# A minibinder at the surface of LiuR

The target was LiuR, a putative MerR-family transcriptional regulator of the leucine degradation pathway in Halomonas.

Target sequence: MSRPSSQAQEANPDALPKQHRTYSIGELARMFEVTPRTIRFYEQEGLLAPTRQGQKRIYREKDRVRLKLTLRGKRLGFSLAEIREVVEMYDAMPDGNARQLKRLLEILADKRANLERQLEDIRLMKLEIDDVDQRAREVLRQLGDDA

Starting binder: MEEEELRELLEELLEVVARTNKDPDDRFLLRYYRSILANSKDINTLAQLLIFLIWYFGDDDPELYEVVRRYARR

Modelled complex:
């Protein structure tokens, strides 16, 4: 029988070290080479959570991390829903739980299976292209030899 | 993977990132995750830390994949 009480209450990324850098939307956009519109889109999707200072959105270190996780997921071809699971895992650390981990493992397994299917499709397509190429080269050889 | 082997893997990954990381903004993040590794008694938290390190740093640091590959061999 384990007692998890000491982990949940004292581990808070926002409560750690002395300096919490903040960012404007322009700074984040420049840092990751995206547009401010892209950053606002991810906020609308719940992947970033800036606070307000008057009319300005203030992004914190957590938002920088969330944006990098999001952009990596987009490059790897994950959906926004799948990316959200990764971001939520980050938000919950160190208080993660087995259900959350199982969901992430299922997402990764499904993606791997899909990639394996795509690789097989590409392999078959390359064979078809090779066959067409061989037939076309034979026709050209026959025509050129008689010319 | 056994918990002790996972801790060894995580310690090695964090050392690789600390040596190779060029982004000063990530310095606080690395200190925070070293603290999580040192203080966590929950294997689910350690597994999530592994996923995070690969997802967040993997694009920028091919050495991480070399470490993971060594531990993935049986």
């Amino acid at each position: 029988m384990s007692r998890p009480s000491s982990q949940a209450q004292e581990a808070n990324p926002d409560a750690l070290p002395k300096q919490h850098r903040t960012y404007s939307i322009g700074e984040l956009a420049r840092m990751f080479e995206v547009t401010p519109r892209t950053i606002r889109f991810y906020e609308q999707e719940g992947l970033l959570a800036p606070t307000r200072q008057g009319q300005k959105r203030i992004y914190r270190e957590k938002d920088r991390v969330r944006l990098k996780l999001t952009l990596r997921g987009k490059r790897l071809g994950f959906s926004l829903a799948e990316i959200r699971e990764v971001v939520e895992m980050y938000d919950a650390m160190p208080d993660g739980n087995a259900r959350q981990l199982k969901r992430l493992l299922e997402i990764l397994a499904d993606k791997r299976a899909n990639l394996e299917r795509q690789l097989e499709d590409i392999r078959l397509m390359k064979l078809e292209i090779d066959d067409v190429d061989q037939r076309a080269r034979e026709v050209l050889r026959q025509l050129g030899d008689d010319a | 993977m056994e918990e002790e082997e996972l801790r060894e893997l995580l310690e090695e990954l964090l050392e690789v990132v600390a040596r190779t990381n060029k982004d000063p903004d990530d310095r606080f993040l690395l200190r925070y995750y070293r603290s999580i590794l040192a203080n966590s008694k929950d294997i689910n938290t350690l597994a999530q830390l592994l996923i995070f390190l690969i997802w967040y740093f993997g694009d920028d640091d091919p050495e991480l994949y070399e470490v993971v590959r060594r531990y993935a061999r049986r």

All structures and binding outcomes here were computed, and none was measured in an experiment.

## The surface around target Met93

In round 1, Gln48Leu was predicted to diminish binding. Gln48, in the binder's third helix, had rested against target Met89 and Met93, whereas leucine lay against target Gly96 and Leu101. A nonpolar side chain might seem the natural partner for methionines, but the longer, unbranched glutamine apparently fitted this spot better. The starting design remained the parent, the best design so far and the basis for the next mutations.

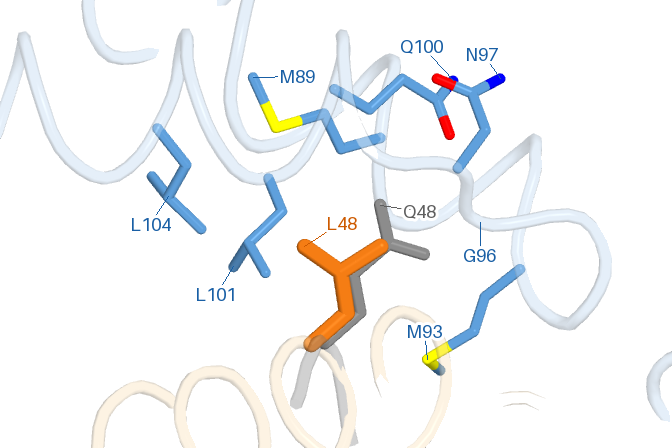
Gln48Leu near target Met89, Met93, Gly96 and Leu101, with the old side chain in gray, the new one in orange and target residues in blue. Throughout, dashed lines are the polar contacts of just the one model drawn; some don't hold up in repeat predictions, and the text doesn't count them.

Round 2 combined Tyr33Trp/Gln48Leu, and predicted affinity was essentially unchanged. In the second helix, Tyr33 had leaned on target Met93; tryptophan instead packed against target Tyr90 and hydrogen-bonded to it. Leu48 now touched target Met93 and Leu101, while binder Ile36 and Thr45 lost contacts with target Pro94. Since Gln48Leu alone had ranked lower, tryptophan seemed to offset its cost. Neither mutation was kept.

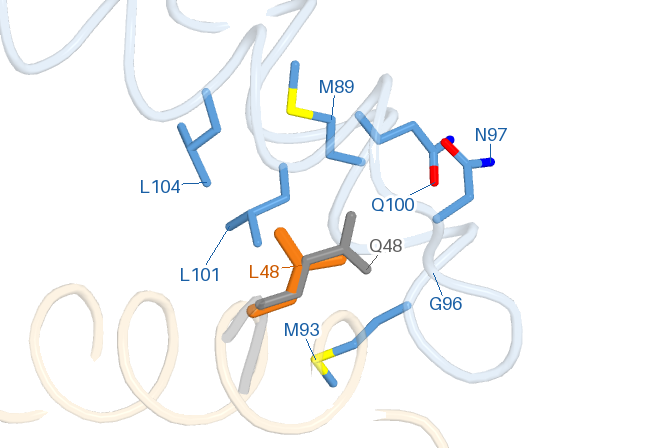
Gln48Leu among target Met89, Met93, Leu101 and Leu104.

With Tyr33Phe in round 3, computed binding went down sharply, and no reliable pose emerged. Only a hydroxyl had been removed from the ring beside target Met93. Tryptophan's tolerance suggested that this position suited an aromatic ring bearing a polar group, but Tyr33 had shown no hydrogen bond to the target, so its contacts did not explain the loss. The tyrosine stayed.

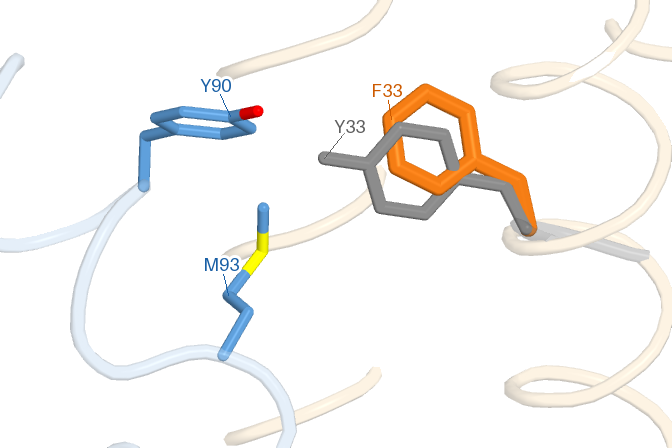
Tyr33Phe, overlaid on the parent's pose, beside target Tyr90 and Met93.

## The target helix carrying Arg64 and Arg72

Round 4, Leu29Ile/Gly58Tyr, ranked far lower than the parent and was discarded. Leu29, in the second helix, had packed against target Val65, and Gly58, in the third, had only grazed target Arg72. The variant could not be placed with confidence. Either branching near the backbone at position 29 or a bulky ring replacing glycine could have spoiled the fit.

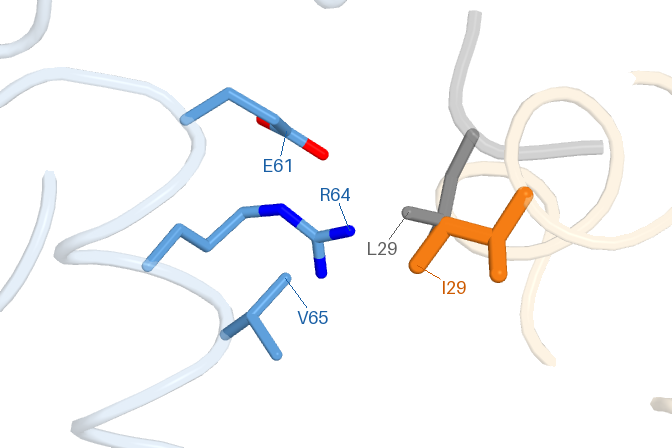
Leu29Ile near target Glu61, Arg64 and Val65.

Predicted affinity decreased steeply in round 5 with Asp26Gln/Thr45Trp/Trp55Gln, and the parent stood. Asp26 had formed a salt bridge with target Arg64, and Thr45 had hydrogen-bonded to the backbone of target Pro94. Trp55 had nestled among target Leu69, Arg72, Gly73, Phe78 and Val86, also hydrogen-bonding to the Leu69 backbone. Glutamine would fill this largely nonpolar pocket poorly, but with three changes and no dependable pose, the cause remained open.

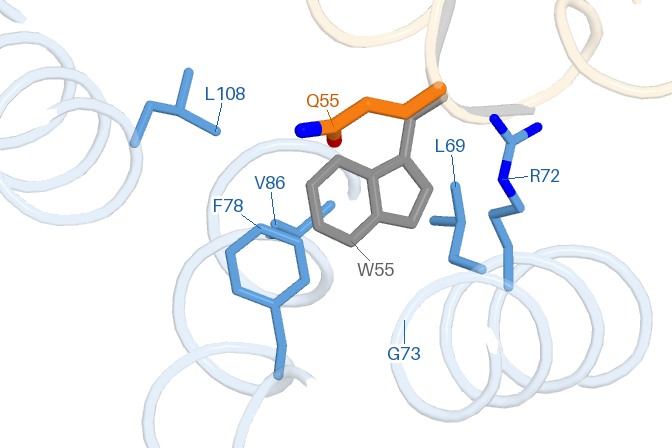
Trp55Gln, overlaid on the parent's pose, among target Leu69, Arg72, Gly73, Phe78 and Val86.

In round 6, Tyr56Phe/Asp60Ile/Tyr65Phe was predicted to diminish binding greatly and was dropped. Tyr56 had lain across target Val65, Lys68 and Leu69 while hydrogen-bonding to Arg64. Asp60, in the following loop, had paired with target Lys68, and Tyr65, in the fourth helix, had hydrogen-bonded to target Arg72. Each replacement removed a polar group facing a basic residue, which may explain why the complex became uncertain.

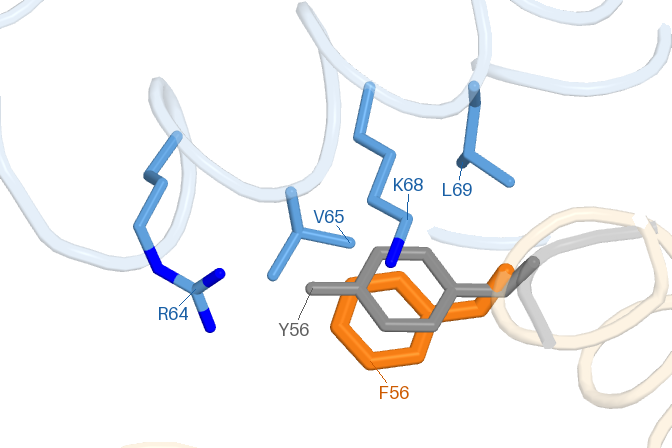
Tyr56Phe, overlaid on the parent's pose, with target Arg64, Val65, Lys68 and Leu69.

Leu29Trp/Tyr32Ile, in round 7, also ranked far lower and was not retained. No convincing pose was found. Tryptophan may have been too large for the place Leu29 had occupied against target Val65, though the loss of Tyr32, which had brushed target Met93 and Pro94, could not be assessed separately.

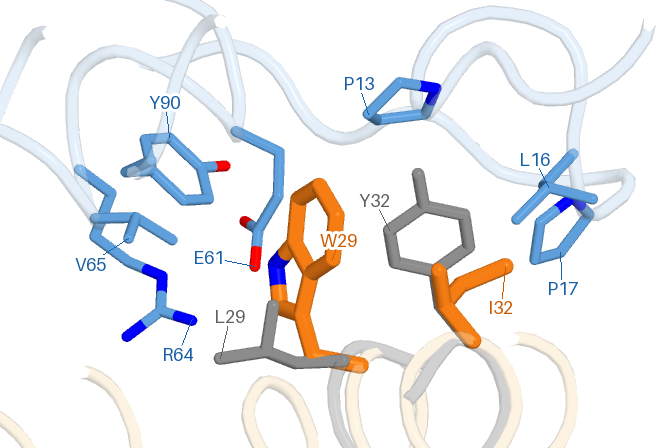
Leu29Trp/Tyr32Ile, overlaid on the parent's pose, near target Pro17, Arg64, Val65 and Tyr90.

Round 8 introduced Asp26Trp/Gly58Gln/Tyr65Asp, and computed binding fell heavily. The mutations removed Asp26's charge opposite target Arg64 and the tyrosine that had bonded to target Arg72, and added bulk at position 58. Without a trustworthy pose, none could be singled out, and the parent was unchanged.

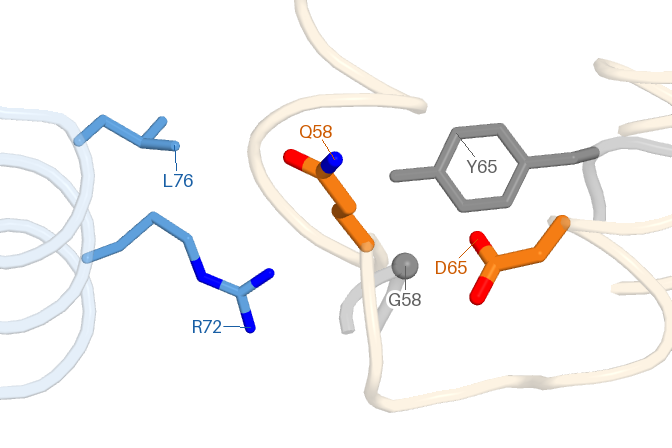
Gly58Gln/Tyr65Asp near target Arg72 and Leu76.

## The binder's second and third helices

Tyr32Glu, in round 9, was predicted to boost binding and became part of the parent. Tyrosine had made only glancing contact with target Met93 and Pro94, and glutamate made no consistent contact at all, so contacts did not account for the gain. Glutamate may have suited an exposed helical position, or complemented the nearby target surface's positive charge from a distance.

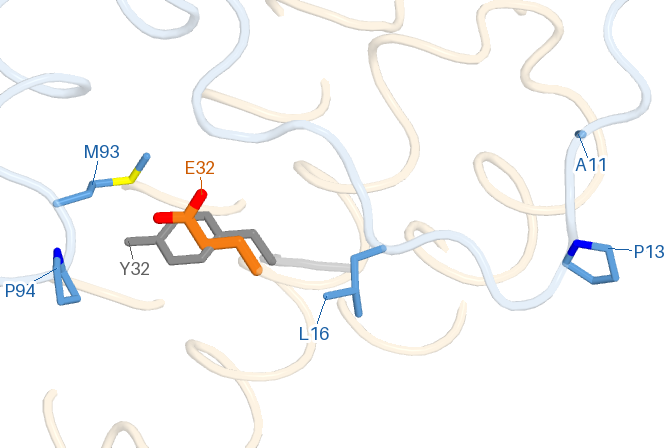
Tyr32Glu with target Pro13, Leu16, Met93 and Pro94.

In round 10, predicted affinity decreased greatly with Asp26Ser, which was rejected. In the new parent, Asp26 had formed salt bridges with both Arg64 and Lys68 of the target. Serine, small and neutral, could replace neither, and the binder's placement became uncertain. This single mutation pointed to a need for the carboxylate, consistent with the earlier variants carrying glutamine or tryptophan here.

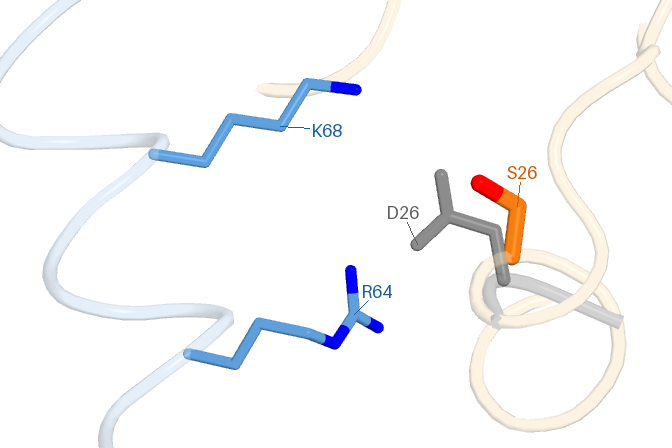
Asp26Ser, overlaid on the parent's pose, facing target Arg64 and Lys68.

Round 11, Arg31Pro/Tyr33Lys/Tyr56Trp, ranked far below the parent and was set aside. Binder Arg31 had made no lasting target contact, but proline could have disrupted its helix. Lysine removed the ring beside target Met93, and tryptophan lacked the hydroxyl with which Tyr56 had reached target Arg64. Any of these might explain the absence of a reliable pose.

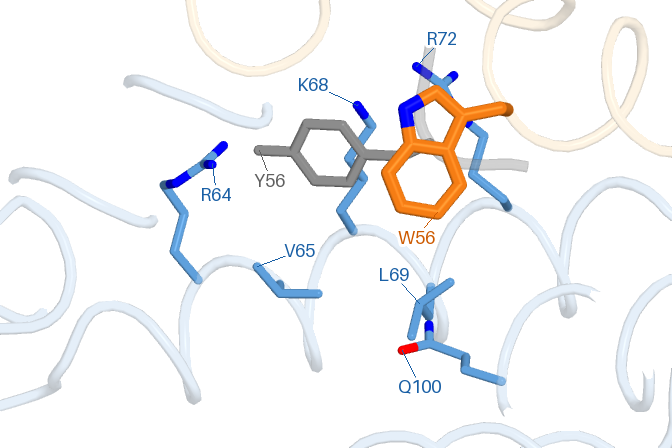
Tyr56Trp beside target Arg64, Val65, Lys68 and Leu69.

Computed binding went down markedly with Ile51Met/Asp59Ser in round 12, so neither was adopted. Met51 preserved isoleucine's packing against target Met89 and Leu104 and also reached Leu108. Ser59 offered only a hydrogen bond to target Arg72, where aspartate had made salt bridges with Arg72 and Arg75. The lost charge was the likelier cause, although neither mutation was tested alone.

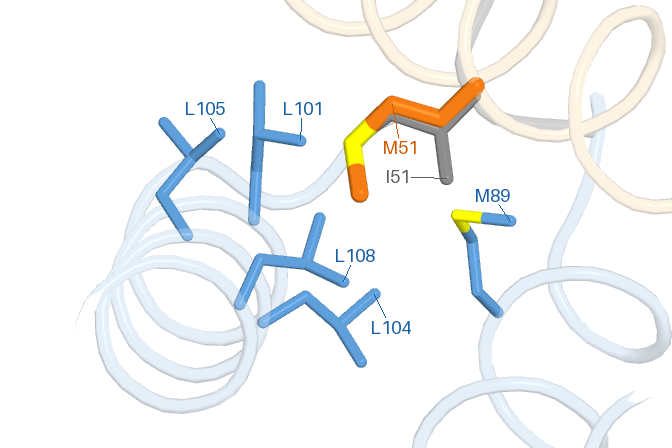
Ile51Met among target Met89, Leu104 and Leu108.

Round 13 brought Asp26Gln/Ile36Tyr/Tyr56Trp, which was predicted to diminish binding severely and left the parent in place. The pose was again unresolved. Losing Asp26's salt bridges might have been enough, given round 10, but larger rings at Ile36, against target Pro94, and at Tyr56 could also have caused crowding.

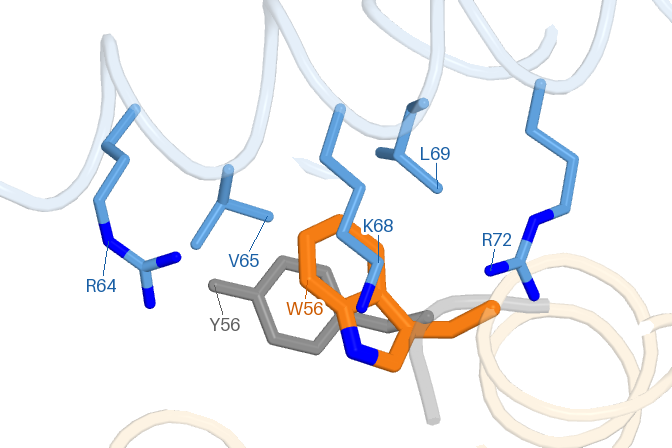
Tyr56Trp with target Arg64, Val65, Lys68, Leu69 and Arg72.

## Target Arg72, Arg75 and the N-terminal loop

Predicted affinity increased in round 14 with Phe28Asp/Asp59Glu, and both were carried forward. Phe28 had packed against target Pro17, whereas aspartate just skimmed target Lys18 and Gln19. Glu59 kept the salt bridge to target Arg75 and lay along both Arg72 and Arg75, although the salt bridge to Arg72 disappeared, as did binder Tyr65's hydrogen bond to it. Added negative charge or glutamate's longer reach may have helped.

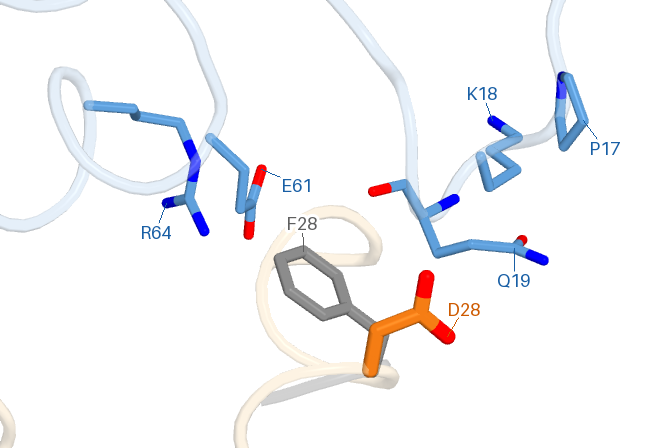
Phe28Asp near target Pro17, Lys18 and Gln19.

In round 15, Trp55Val/Glu59Tyr ranked much lower and was discarded. Val55 touched target Leu69 and Leu76 but lost tryptophan's hydrogen bonds and its packing against Gly73, Phe78 and Val86. Tyr59 rested on target Arg75 and Leu76 without a salt bridge. New contacts elsewhere, including binder Asp23 with target Lys68, apparently could not compensate for an underfilled pocket and a missing charge.

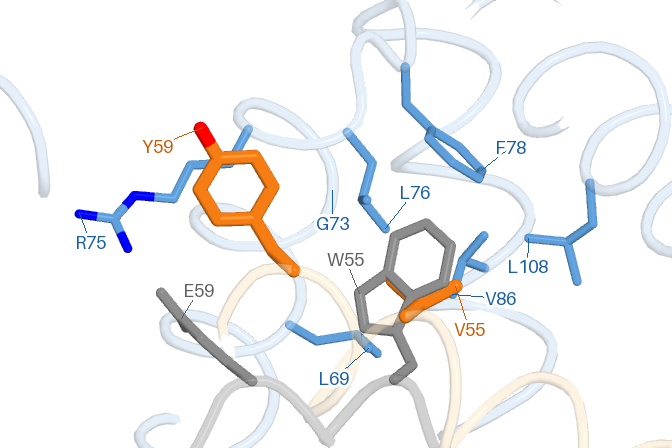
Trp55Val/Glu59Tyr with target Leu69, Arg75, Leu76, Phe78 and Val86.

Tyr65Phe left computed binding about level in round 16 and was not kept. By then Tyr65 had no persistent target contact, and phenylalanine only grazed target Arg72. The hydroxyl seemed dispensable in this parent, hinting that the loss in round 6 had come from positions 56 or 60.

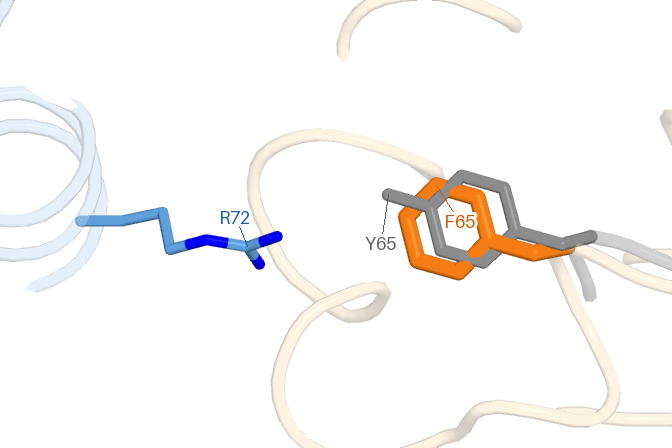
Tyr65Phe beside target Arg72.

## The edges at target Arg21 and Gly96

With Asp25Leu/Asp42Asn/Asn44Tyr in round 17, computed binding went up, giving a new parent. Leu25 gave up a salt bridge to target Arg21 but packed against Arg21, Met31 and Arg64, retaining the backbone hydrogen bond to Arg64. The nonpolar stems of arginines can make good partners for leucine. Asn42, in a binder loop, hydrogen-bonded to the backbone of target Gly96, which aspartate had hardly reached. Tyr44 covered target Gly96, Asn97 and Ala98, as asparagine had, but lost Leu101. The gain could not be assigned to any one mutation.

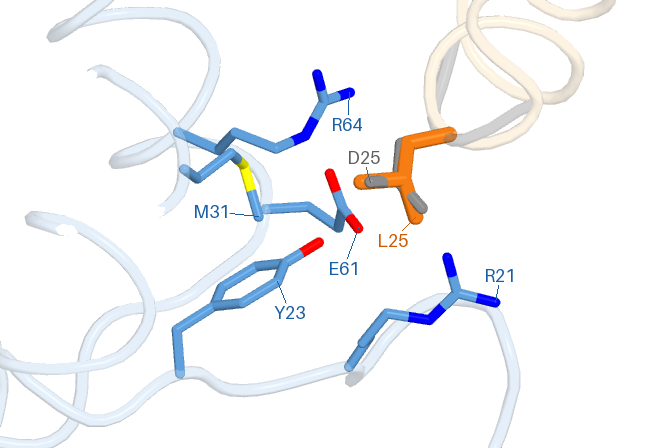
Asp25Leu among target Arg21, Met31 and Arg64.

Round 18, Leu25Phe/Tyr33Ser/Tyr56Lys, was predicted to diminish binding drastically and was rejected. No credible pose remained. Phenylalanine may have crowded Leu25's niche by target Met31, serine removed the ring against target Met93, and lysine put a positive charge beside target Arg64 and Lys68.

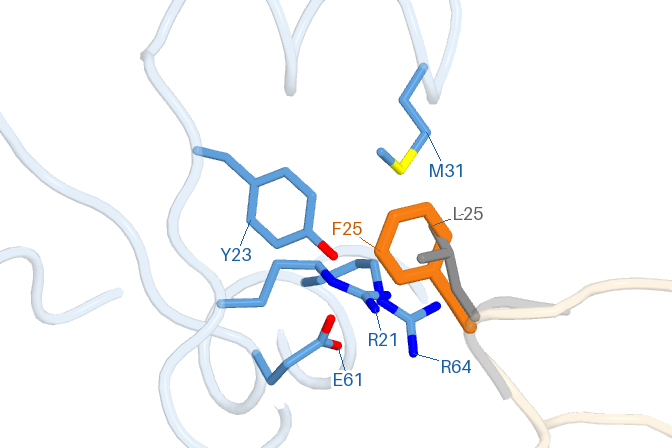
Leu25Phe, overlaid on the parent's pose, near target Arg21, Met31 and Arg64.

## The whole interface

The best design was that of round 17, carrying Asp25Leu/Phe28Asp/Tyr32Glu/Asp42Asn/Asn44Tyr/Asp59Glu. It ranked far higher than the start, with a confidently predicted interface.

Final binder: MEEEELRELLEELLEVVARTNKDPLDRDLLREYRSILANSKNIYTLAQLLIFLIWYFGEDDPELYEVVRRYARR

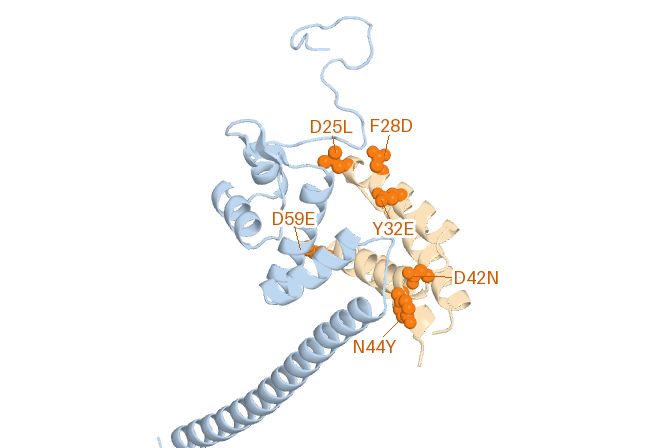
The final complex, with the target in pale blue, the binder in pale orange and the side chains that differ from the start as orange spheres.

The predictions favored a largely nonpolar center flanked by acidic side chains. At the center, binder Trp55 filled the pocket formed by target Leu69, Gly73, Phe78 and Val86, with Gln48, Ile51 and Phe52 against target Met89 and Tyr56 bonded to target Arg64. Position 33 suited tyrosine or possibly tryptophan. On the flanks, Asp26 faced target Arg64 and Lys68, and an acid at position 59 faced target Arg75. Glu32 was favored alone; Leu25, Asp28, Asn42 and Tyr44 were favored only as parts of combinations.

The clearest changes to avoid, each computed in isolation, were Asp26Ser, Tyr33Phe and, less severely, Gln48Leu. Variants that shrank Trp55, neutralized position 59, replaced Leu29, Tyr56 or Gly58, or put proline in the second helix also ranked far lower, though always alongside other mutations.